# A nanobody against a DUF971 domain

The target was a DUF971 domain-containing protein from a Planctomycetaceae bacterium, and the sequence used may represent just one domain of it. The site comprised a strand near the amino terminus, the loops at either end of it, and a neighboring, largely hydrophobic stretch of strand and loop.

Target sequence: MQSPSNIKVHKQQRVLELIWSPDDISQLPFQYVRQHCRCAVCVDEFTGKQLLDPLTIPADLDLVDVALAGNYAMKFRWSDGHDSGLFTWDHLRQISQNSDHK

Starting nanobody: QVQLQESGGGLVQAGGSLRLSCAASGTVSNIYYMGWYRQAPGKERELVAGIYSDGSIKYADSVKGRFTISRDNAKNTVYLQMNSLKPEDTAVYYCAVEIRDESSDYWYALYWGQGTQVTVSS

Predicted complex (target, then binder):
């Protein structure tokens, strides 16, 4: 699993920028990233059913803190108080590839 | 943009020492954290050591007492002194730099180096 070479958090645009290579750059709205959280509050760990209603996530959601979680993920803290999700590099790659379909 | 260049890797006998360096260049300001991570073949990247702008330091349990991290803020360079090396220390070692700049459009940025190979023979 390969991490992005660069990660940038854009506050005014509300965009998470992931630079996988010079020619492979993802720009993910905070709302979109938050809607894809897979923690136990957002997704049932046994059935895989989405518990989070994505329509409850506002477009003006802010990302207020980030941290590396060990060696393989980012942990995000959102302005709605949610901070229990880990976004692995593979998960971030997956949602980056699908962003144009939302 | 920030570029990171690791150096100091190589082949060494068990029990030996190496010193890694990582220099940050480009638009380097407000460096909050500099750290070393490693990745052995077939394994996930793991933290080795990190040093924060306030001088606080973290080490992985597996390297405590053997590795020492330091930084030279004038050169924007982080060092890892690796002593008493073991074959289990064999990996590609990566430098990471976190920049936090609340005055910028992007208040957080993370950069990774390209890596330097460390091989410890038994």
């Amino acid at each position: 699993m390969q991490s992005p070479s660069n990660i940038k958090v854009h506050k005014q645009q509300r965009v998470l920028e992931l630079i996988w290579s010079p020619d492979d750059i993802s720009q993910l709205p905070f709302q979109y990233v938050r809607q894809h959280c897979r923690c136990a509050v957002c997704v049932d760990e046994f059935t895989g059913k989405q518990l989070l209603d994505p329509l409850t996530i506002p477009a003006d959601l802010d990302l207020v803190d980030v941290a590396l979680a060990g060696n393989y993920a980012m942990k995000f803290r959102w302005s709605d108080g949610h901070d229990s999700g880990l976004f692995t590099w593979d998960h971030l790659r997956q949602i980056s590839q699908n962003s144009d379909h939302k | 943009q920030v570029q990171l260049q690791e150096s100091g890797g190589g082949l060494v006998q068990a029990g030996g020492s190496l010193r890694l360096s990582c220099a940050a260049s480009g638009t380097v300001s407000n460096i909050y954290y500099m750290g070393w991570y490693r990745q052995a073949p077939g394994k996930e990247r793991e933290l080795v050591a990190g040093i924060y702008s306030d001088g606080s330091i973290k080490y992985a349990d597996s390297v405590k007492g053997r590795f020492t991290i330091s930084r030279d803020n004038a050169k924007n360079t982080v060092y890892l002194q690796m002593n008493s090396l073991k074959p289990e220390d064999t990996a590609v070692y990566y430098c990471a730099v976190e920049i936090r700049d609340e005055s910028s459009d992007y208040w957080y940025a993370l950069y990774w180096g390209q890596g330097t190979q460390v091989t410890v023979s038994s």

Residues are numbered sequentially along each chain, not by an antibody convention. All structures were modelled, and every effect on binding was computed rather than measured.

In the starting model, the binder's CDR3 loop ran alongside target residues Ser5 to Lys11, pairing with them through backbone hydrogen bonds. Each trial altered the incumbent, meaning the best design so far, and was compared with it.

## The aromatic residues of CDR3

Trial 1 changed the binder's tyrosine 106 to phenylalanine and tyrosine 108 to histidine, and predicted affinity fell sharply. Tyr106 had rested against target Lys8 and His10. Tyr108 had made a backbone hydrogen bond with target Val9 and packed against Val9, Val66 and Met74. The variant could not be placed reliably, so its contacts were unknown. A smaller, more polar histidine may have suited that hydrophobic patch poorly, although it was not tested alone.

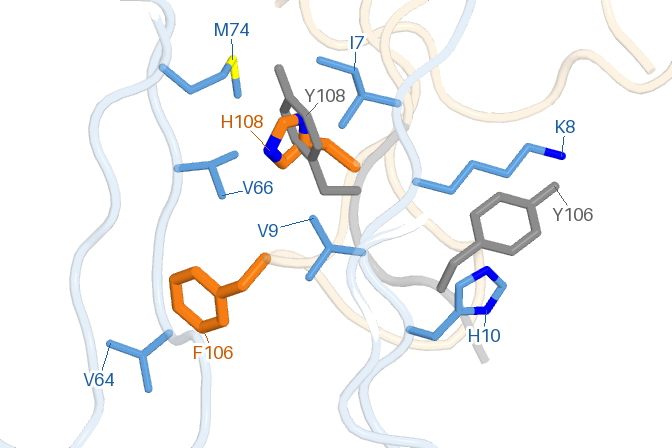
Phe106 and His108, overlaid on the earlier pose, are shown near target Lys8, Val9, His10, Val66 and Met74, with old side chains gray, new ones orange and target residues blue. Each close-up shows one of several predicted models, with close polar atoms joined by dashes; the text counts only contacts that most of the models share.

In trial 2, the binder's tyrosine 106 and tyrosine 108 both went to phenylalanine, leaving computed binding about the same. Both rings kept their contacts, though binder Asp105 lost a hydrogen bond to target His10. Neither hydroxyl seemed essential. Because this variant differed from the previous one only at position 108, histidine was the likely cause of the earlier loss. The starting design remained the incumbent.

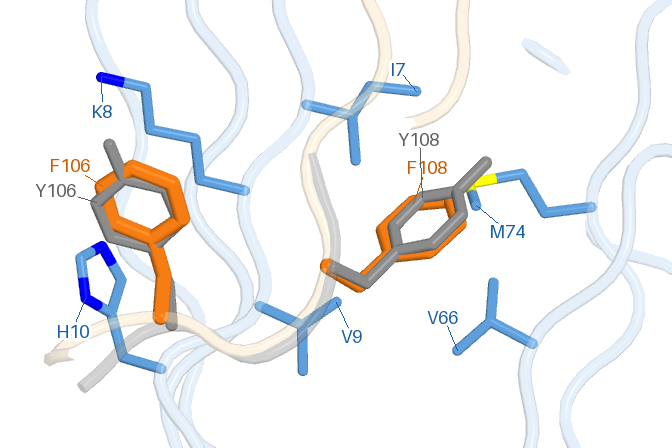
The two tyrosine to phenylalanine substitutions are shown with target Lys8, Val9, His10, Val66 and Met74.

Trial 3, the binder's tyrosine 111 to serine, left the modelled interface essentially unchanged. The ring had packed against target Asn6, whereas serine hydrogen-bonded to it. One contact apparently compensated for the other, and the substitution was not kept.

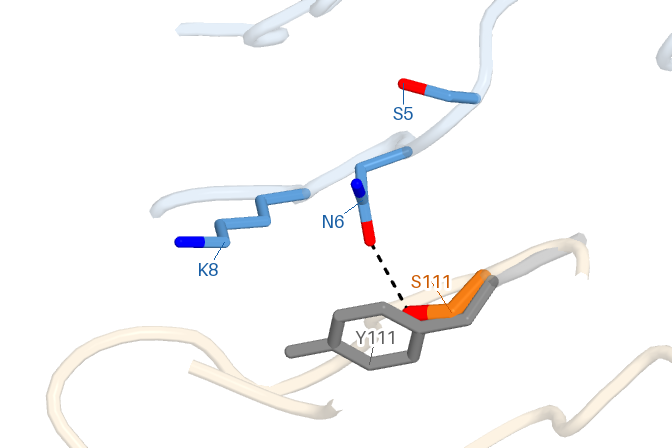
Tyrosine 111 to serine is shown beside target Ser5, Asn6 and Lys8.

## The hydrophobic surface and the strand pairing

Trial 4 took the binder's tryptophan 107 to leucine and leucine 110 to glycine, a pair computed to be strongly unfavorable. Trp107 had spanned target Val9, Lys11 and Leu63 through Val66, while Leu110 had covered Ile7 and Leu68. Both had also formed backbone hydrogen bonds with the target strand. No dependable binding arrangement emerged for the variant. Lost hydrophobic bulk and the flexibility of glycine were both plausible causes.

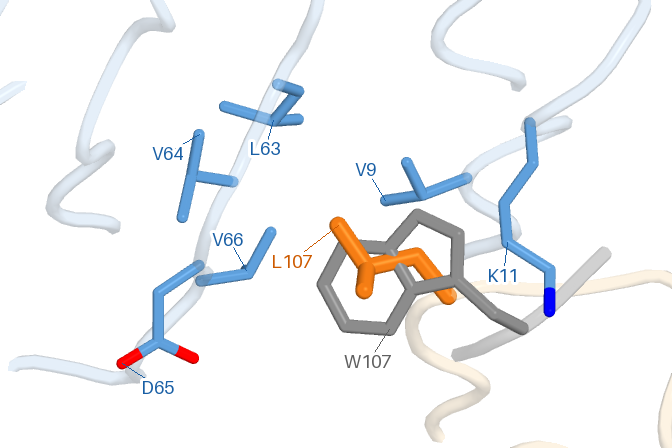
Tryptophan 107 to leucine is shown among target Val9, Lys11, Leu63, Val64, Asp65 and Val66.

With the binder's aspartate 105 changed to serine and leucine 110 to tryptophan in trial 5, predicted affinity held steady. Ser105 kept the backbone bond to target Lys11 but lost the hydrogen bond to His10. Trp110 made the same contacts as leucine, and binder Tyr108 exchanged its packing on target Met74 for Ile7. The larger ring evidently fitted, but neither substitution was adopted.

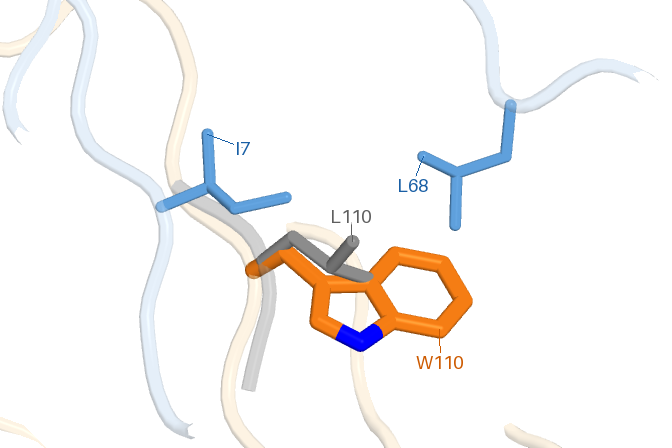
Leucine 110 to tryptophan is shown against target Ile7 and Leu68.

## CDR2 and the polar contacts of CDR3

Trial 6 changed aspartate 54 to glycine and isoleucine 57 to threonine in the binder's CDR2, with no appreciable effect on computed binding. Neither position touched the target consistently before or after, which probably explained the indifference. The incumbent stood.

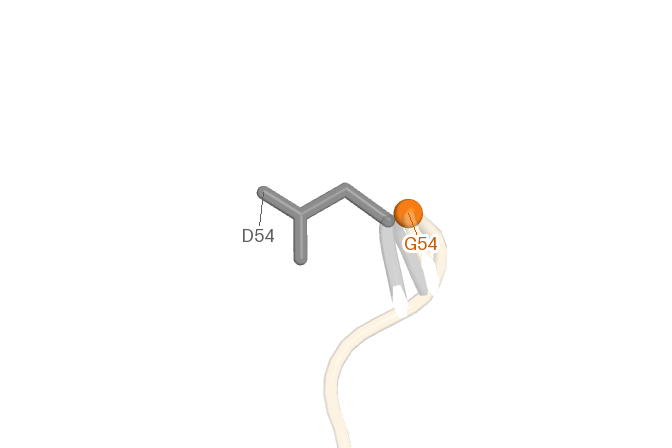
Aspartate 54 to glycine is shown, with no target residue near enough to draw.

In trial 7, the binder's arginine 100 became methionine and aspartate 105 became histidine, and the modelled interface deteriorated severely. Arg100 had formed a salt bridge with target Asp65 and a hydrogen bond to the backbone of Val66, neither of which a methionine side chain could reproduce. Asp105 had bonded to target His10 and Lys11. The variant's position on the target was too uncertain to interpret. Losing the arginine was a reasonable explanation, but the histidine could also have contributed.

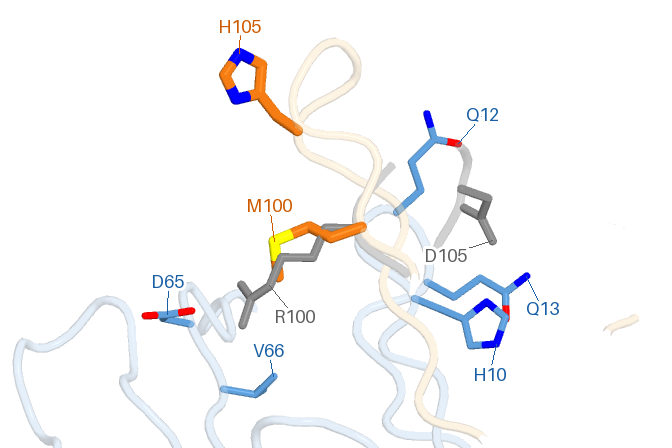
Met100 and His105, superimposed on the earlier pose, are shown near target His10, Gln12, Asp65 and Val66.

Trial 8 tested the binder's aspartate 105 to serine alone, and predicted affinity rose. The backbone bond to target Lys11 persisted, the hydrogen bond to His10 disappeared, and nothing new formed, so the contacts did not explain the gain. The comparison with trial 5 suggested that Trp110 had offset a benefit from serine. The Ser105 design became the incumbent.

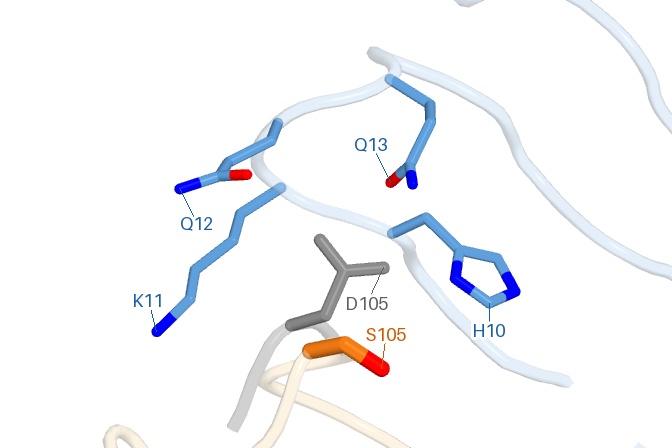
Aspartate 105 to serine is shown beside target His10, Lys11, Gln12 and Gln13.

## Side chains along the paired strand

Computed binding went down in trial 9, which changed the binder's tyrosine 108 to valine and tyrosine 111 to asparagine. Val108 only grazed the target strand, losing the backbone bond to Val9 and the packing on Val66 and Met74. Asn111 hydrogen-bonded and packed with target Asn6 but no longer reached Lys8. Binder Ser105 also lost its backbone bond to target Lys11, and binder Trp112 shifted from target Leu68 to Ser5. Valine was probably too short to fill the hydrophobic patch, though its effect was not isolated. The pair was discarded.

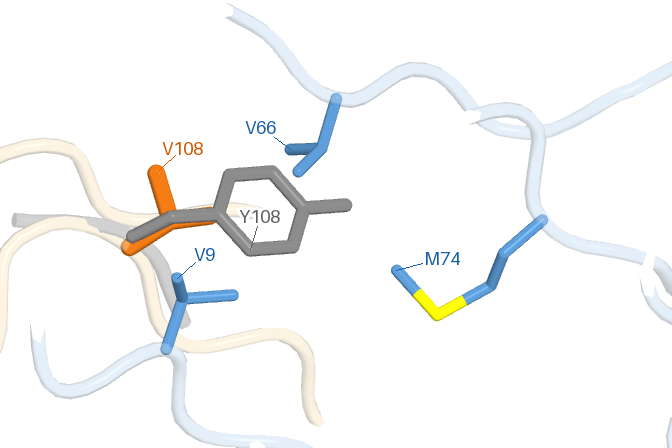
Tyrosine 108 to valine is shown facing target Val9, Val66 and Met74.

Trial 10 combined the binder's tyrosine 106 to threonine with tyrosine 111 to serine, and the modelled interface improved. Thr106 retained the packing on target Lys8 and His10 and added a hydrogen bond to His10. Ser111 traded packing on target Asn6 and Lys8 for a hydrogen bond to Asn6. Small hydroxyl groups seemed to suit this polar face of the strand. Ser111 had been neutral in trial 3, which hinted at a role for threonine, but the background had since changed. Both were carried forward.

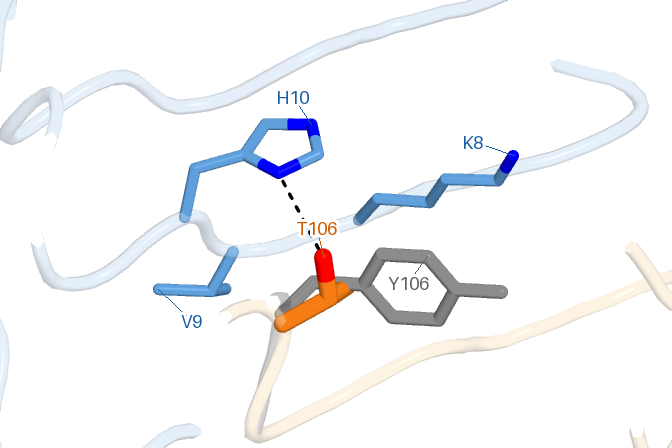
Tyrosine 106 to threonine is shown with target Lys8, Val9 and His10.

Trial 11 returned the binder's serine 105 to aspartate and changed alanine 109 to isoleucine, and predicted affinity was higher. Asp105 kept the backbone bond to target Lys11, and now also packed against Gln12 and hydrogen-bonded to its backbone. Ala109 had scarcely reached target Ile7 and Lys8, whereas isoleucine packed on Lys8, presumably along its hydrocarbon stem. Either substitution could have supplied the gain, and the preference at position 105 may have depended on its neighbors. This variant became the incumbent.

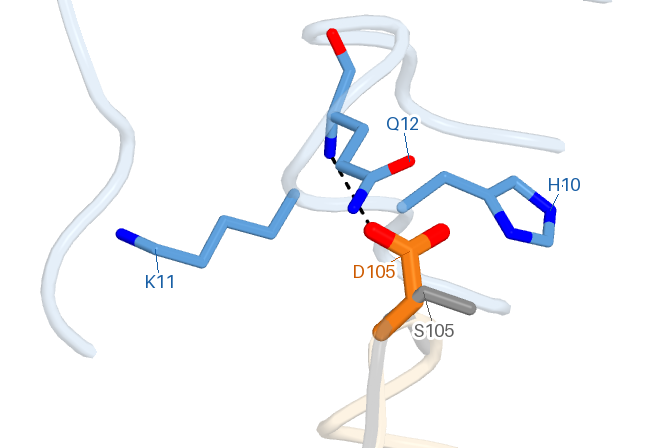
Serine 105 to aspartate is shown next to target His10, Lys11 and Gln12.

## CDR1 and the aliphatic residues of CDR3

For trial 12, the binder's asparagine 30 went to glycine and leucine 110 to valine, and computed binding barely moved. Position 30, in CDR1, had no lasting target contact in either form. Val110 preserved the backbone bond and packing with target Ile7 and also touched Leu68. Binder Trp112 gained contacts with target Pro4 and Ile7, while Trp107 lost target Val64 and Tyr108 lost Met74. These shifts seemed to balance, and the incumbent stayed.

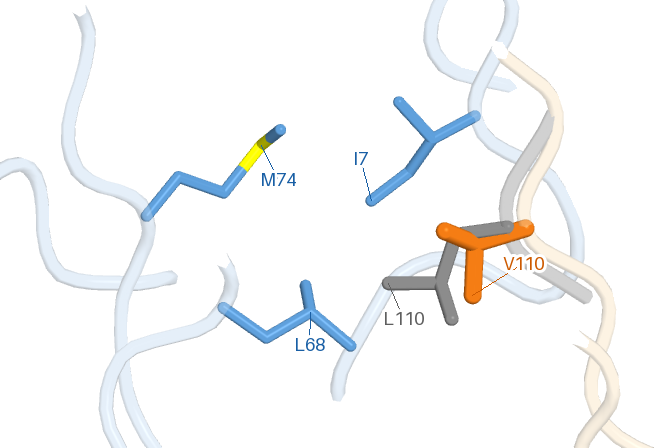
Leucine 110 to valine is shown near target Ile7, Leu68 and Met74.

Trial 13 paired the binder's asparagine 30 to glycine with isoleucine 109 to valine, and predicted affinity was much the same. Valine packed on target Lys8 as isoleucine had, and Gly30 made no steady contact. Neither was retained.

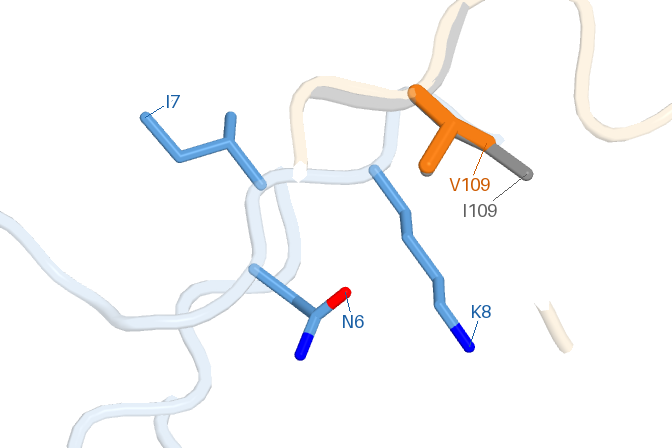
Isoleucine 109 to valine is shown with target Asn6, Ile7 and Lys8.

The binder's isoleucine 109 to valine, made alone in trial 14, was computed to be strongly unfavorable. Val109 left target Lys8, formed a backbone bond with Ile7, and packed on Ile7, Val9 and Val66. Binder Tyr108 lost its backbone bond to target Val9 and turned onto Lys8, which Thr106 no longer touched. Binder Trp107 lost target Leu63, and Trp112 bonded to the backbone of target Pro4.

This pattern suggested that the paired strand had slipped out of register. Valine had sat normally in trial 13, however, and the contacts did not show why Gly30 should matter, so the penalty could not confidently be assigned to a missing methyl group. Ile109 stayed.

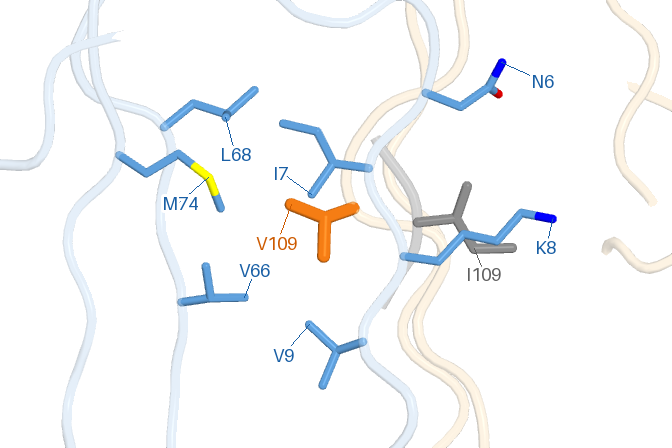
Isoleucine 109 to valine is shown among target Ile7, Lys8, Val9, Val66, Leu68 and Met74.

## Around target His10 and Asn6

Predicted affinity was lower in trial 15, the binder's threonine 106 to serine. Serine kept the hydrogen bond to target His10 but lost the packing on Lys8 and His10. Threonine's methyl group apparently supplied useful contact, as the earlier aromatic rings had. Thr106 was kept.

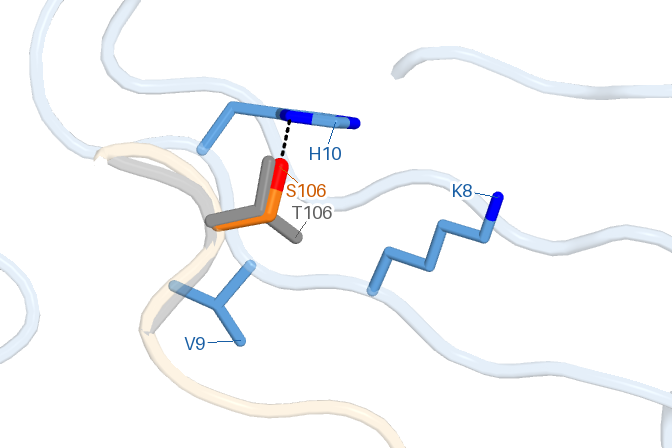
Threonine 106 to serine is shown beside target Lys8, Val9 and His10.

Trial 16 changed the binder's aspartate 105 to proline and serine 111 to arginine, and the modelled interface deteriorated. Pro105 kept the backbone bond to target Lys11 but lost both contacts with Gln12. Arg111 packed on target Asn6 without serine's hydrogen bond. Either loss might have mattered, and the incumbent was unchanged.

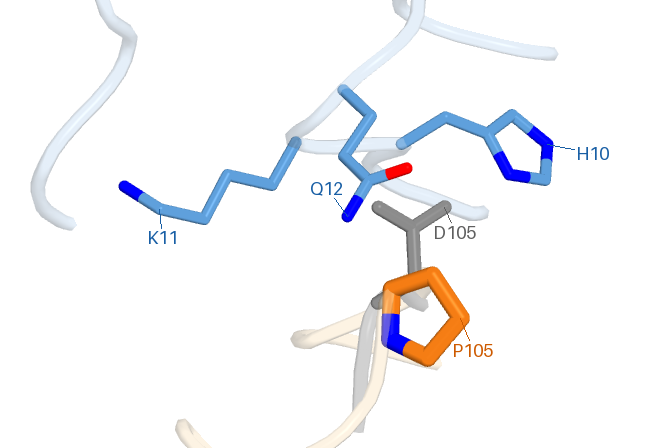
Aspartate 105 to proline is shown with target His10, Lys11 and Gln12.

## The resulting interface

The best design came from trial 11. It differed from the start by tyrosine 106 to threonine, alanine 109 to isoleucine and tyrosine 111 to serine, with aspartate restored at position 105. Its predicted affinity was far higher than that of the starting nanobody, and its interface was modelled with moderate confidence.

Final nanobody: QVQLQESGGGLVQAGGSLRLSCAASGTVSNIYYMGWYRQAPGKERELVAGIYSDGSIKYADSVKGRFTISRDNAKNTVYLQMNSLKPEDTAVYYCAVEIRDESSDTWYILSWGQGTQVTVSS

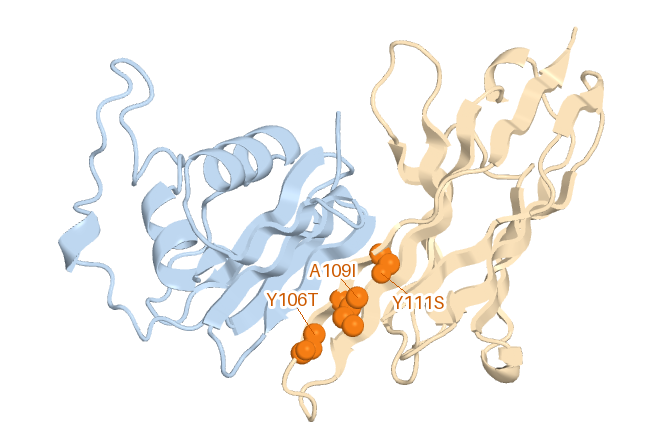
The final complex is shown with the target pale blue, the binder pale orange and side chains differing from the start as orange spheres.

The predictions favored a binder that paired its backbone with target Ser5, Ile7, Val9 and Lys11 and matched the two faces of that strand. On the hydrophobic face, they favored Trp107 and a large aromatic residue, tyrosine or phenylalanine, at binder position 108. Position 110 accommodated leucine, valine or tryptophan. Binder Arg100 supplied a positive charge for target Asp65, while framework Trp112 and Arg45 held target Ser5 and Asn71, respectively.

On the polar face, the models favored binder Thr106 for both packing and hydrogen bonding at target His10, Ile109 against target Lys8, and Ser111 beside target Asn6. Aspartate or serine suited binder position 105, depending on context. The CDR1 and CDR2 substitutions offered no computed gain.

The predictions argued against serine at binder position 106, histidine at 108 and, less consistently, valine at 109. From paired substitutions alone, they also cautioned against valine at 108, shrinking Trp107 and Leu110 together, replacing Arg100, and combining Pro105 with Arg111.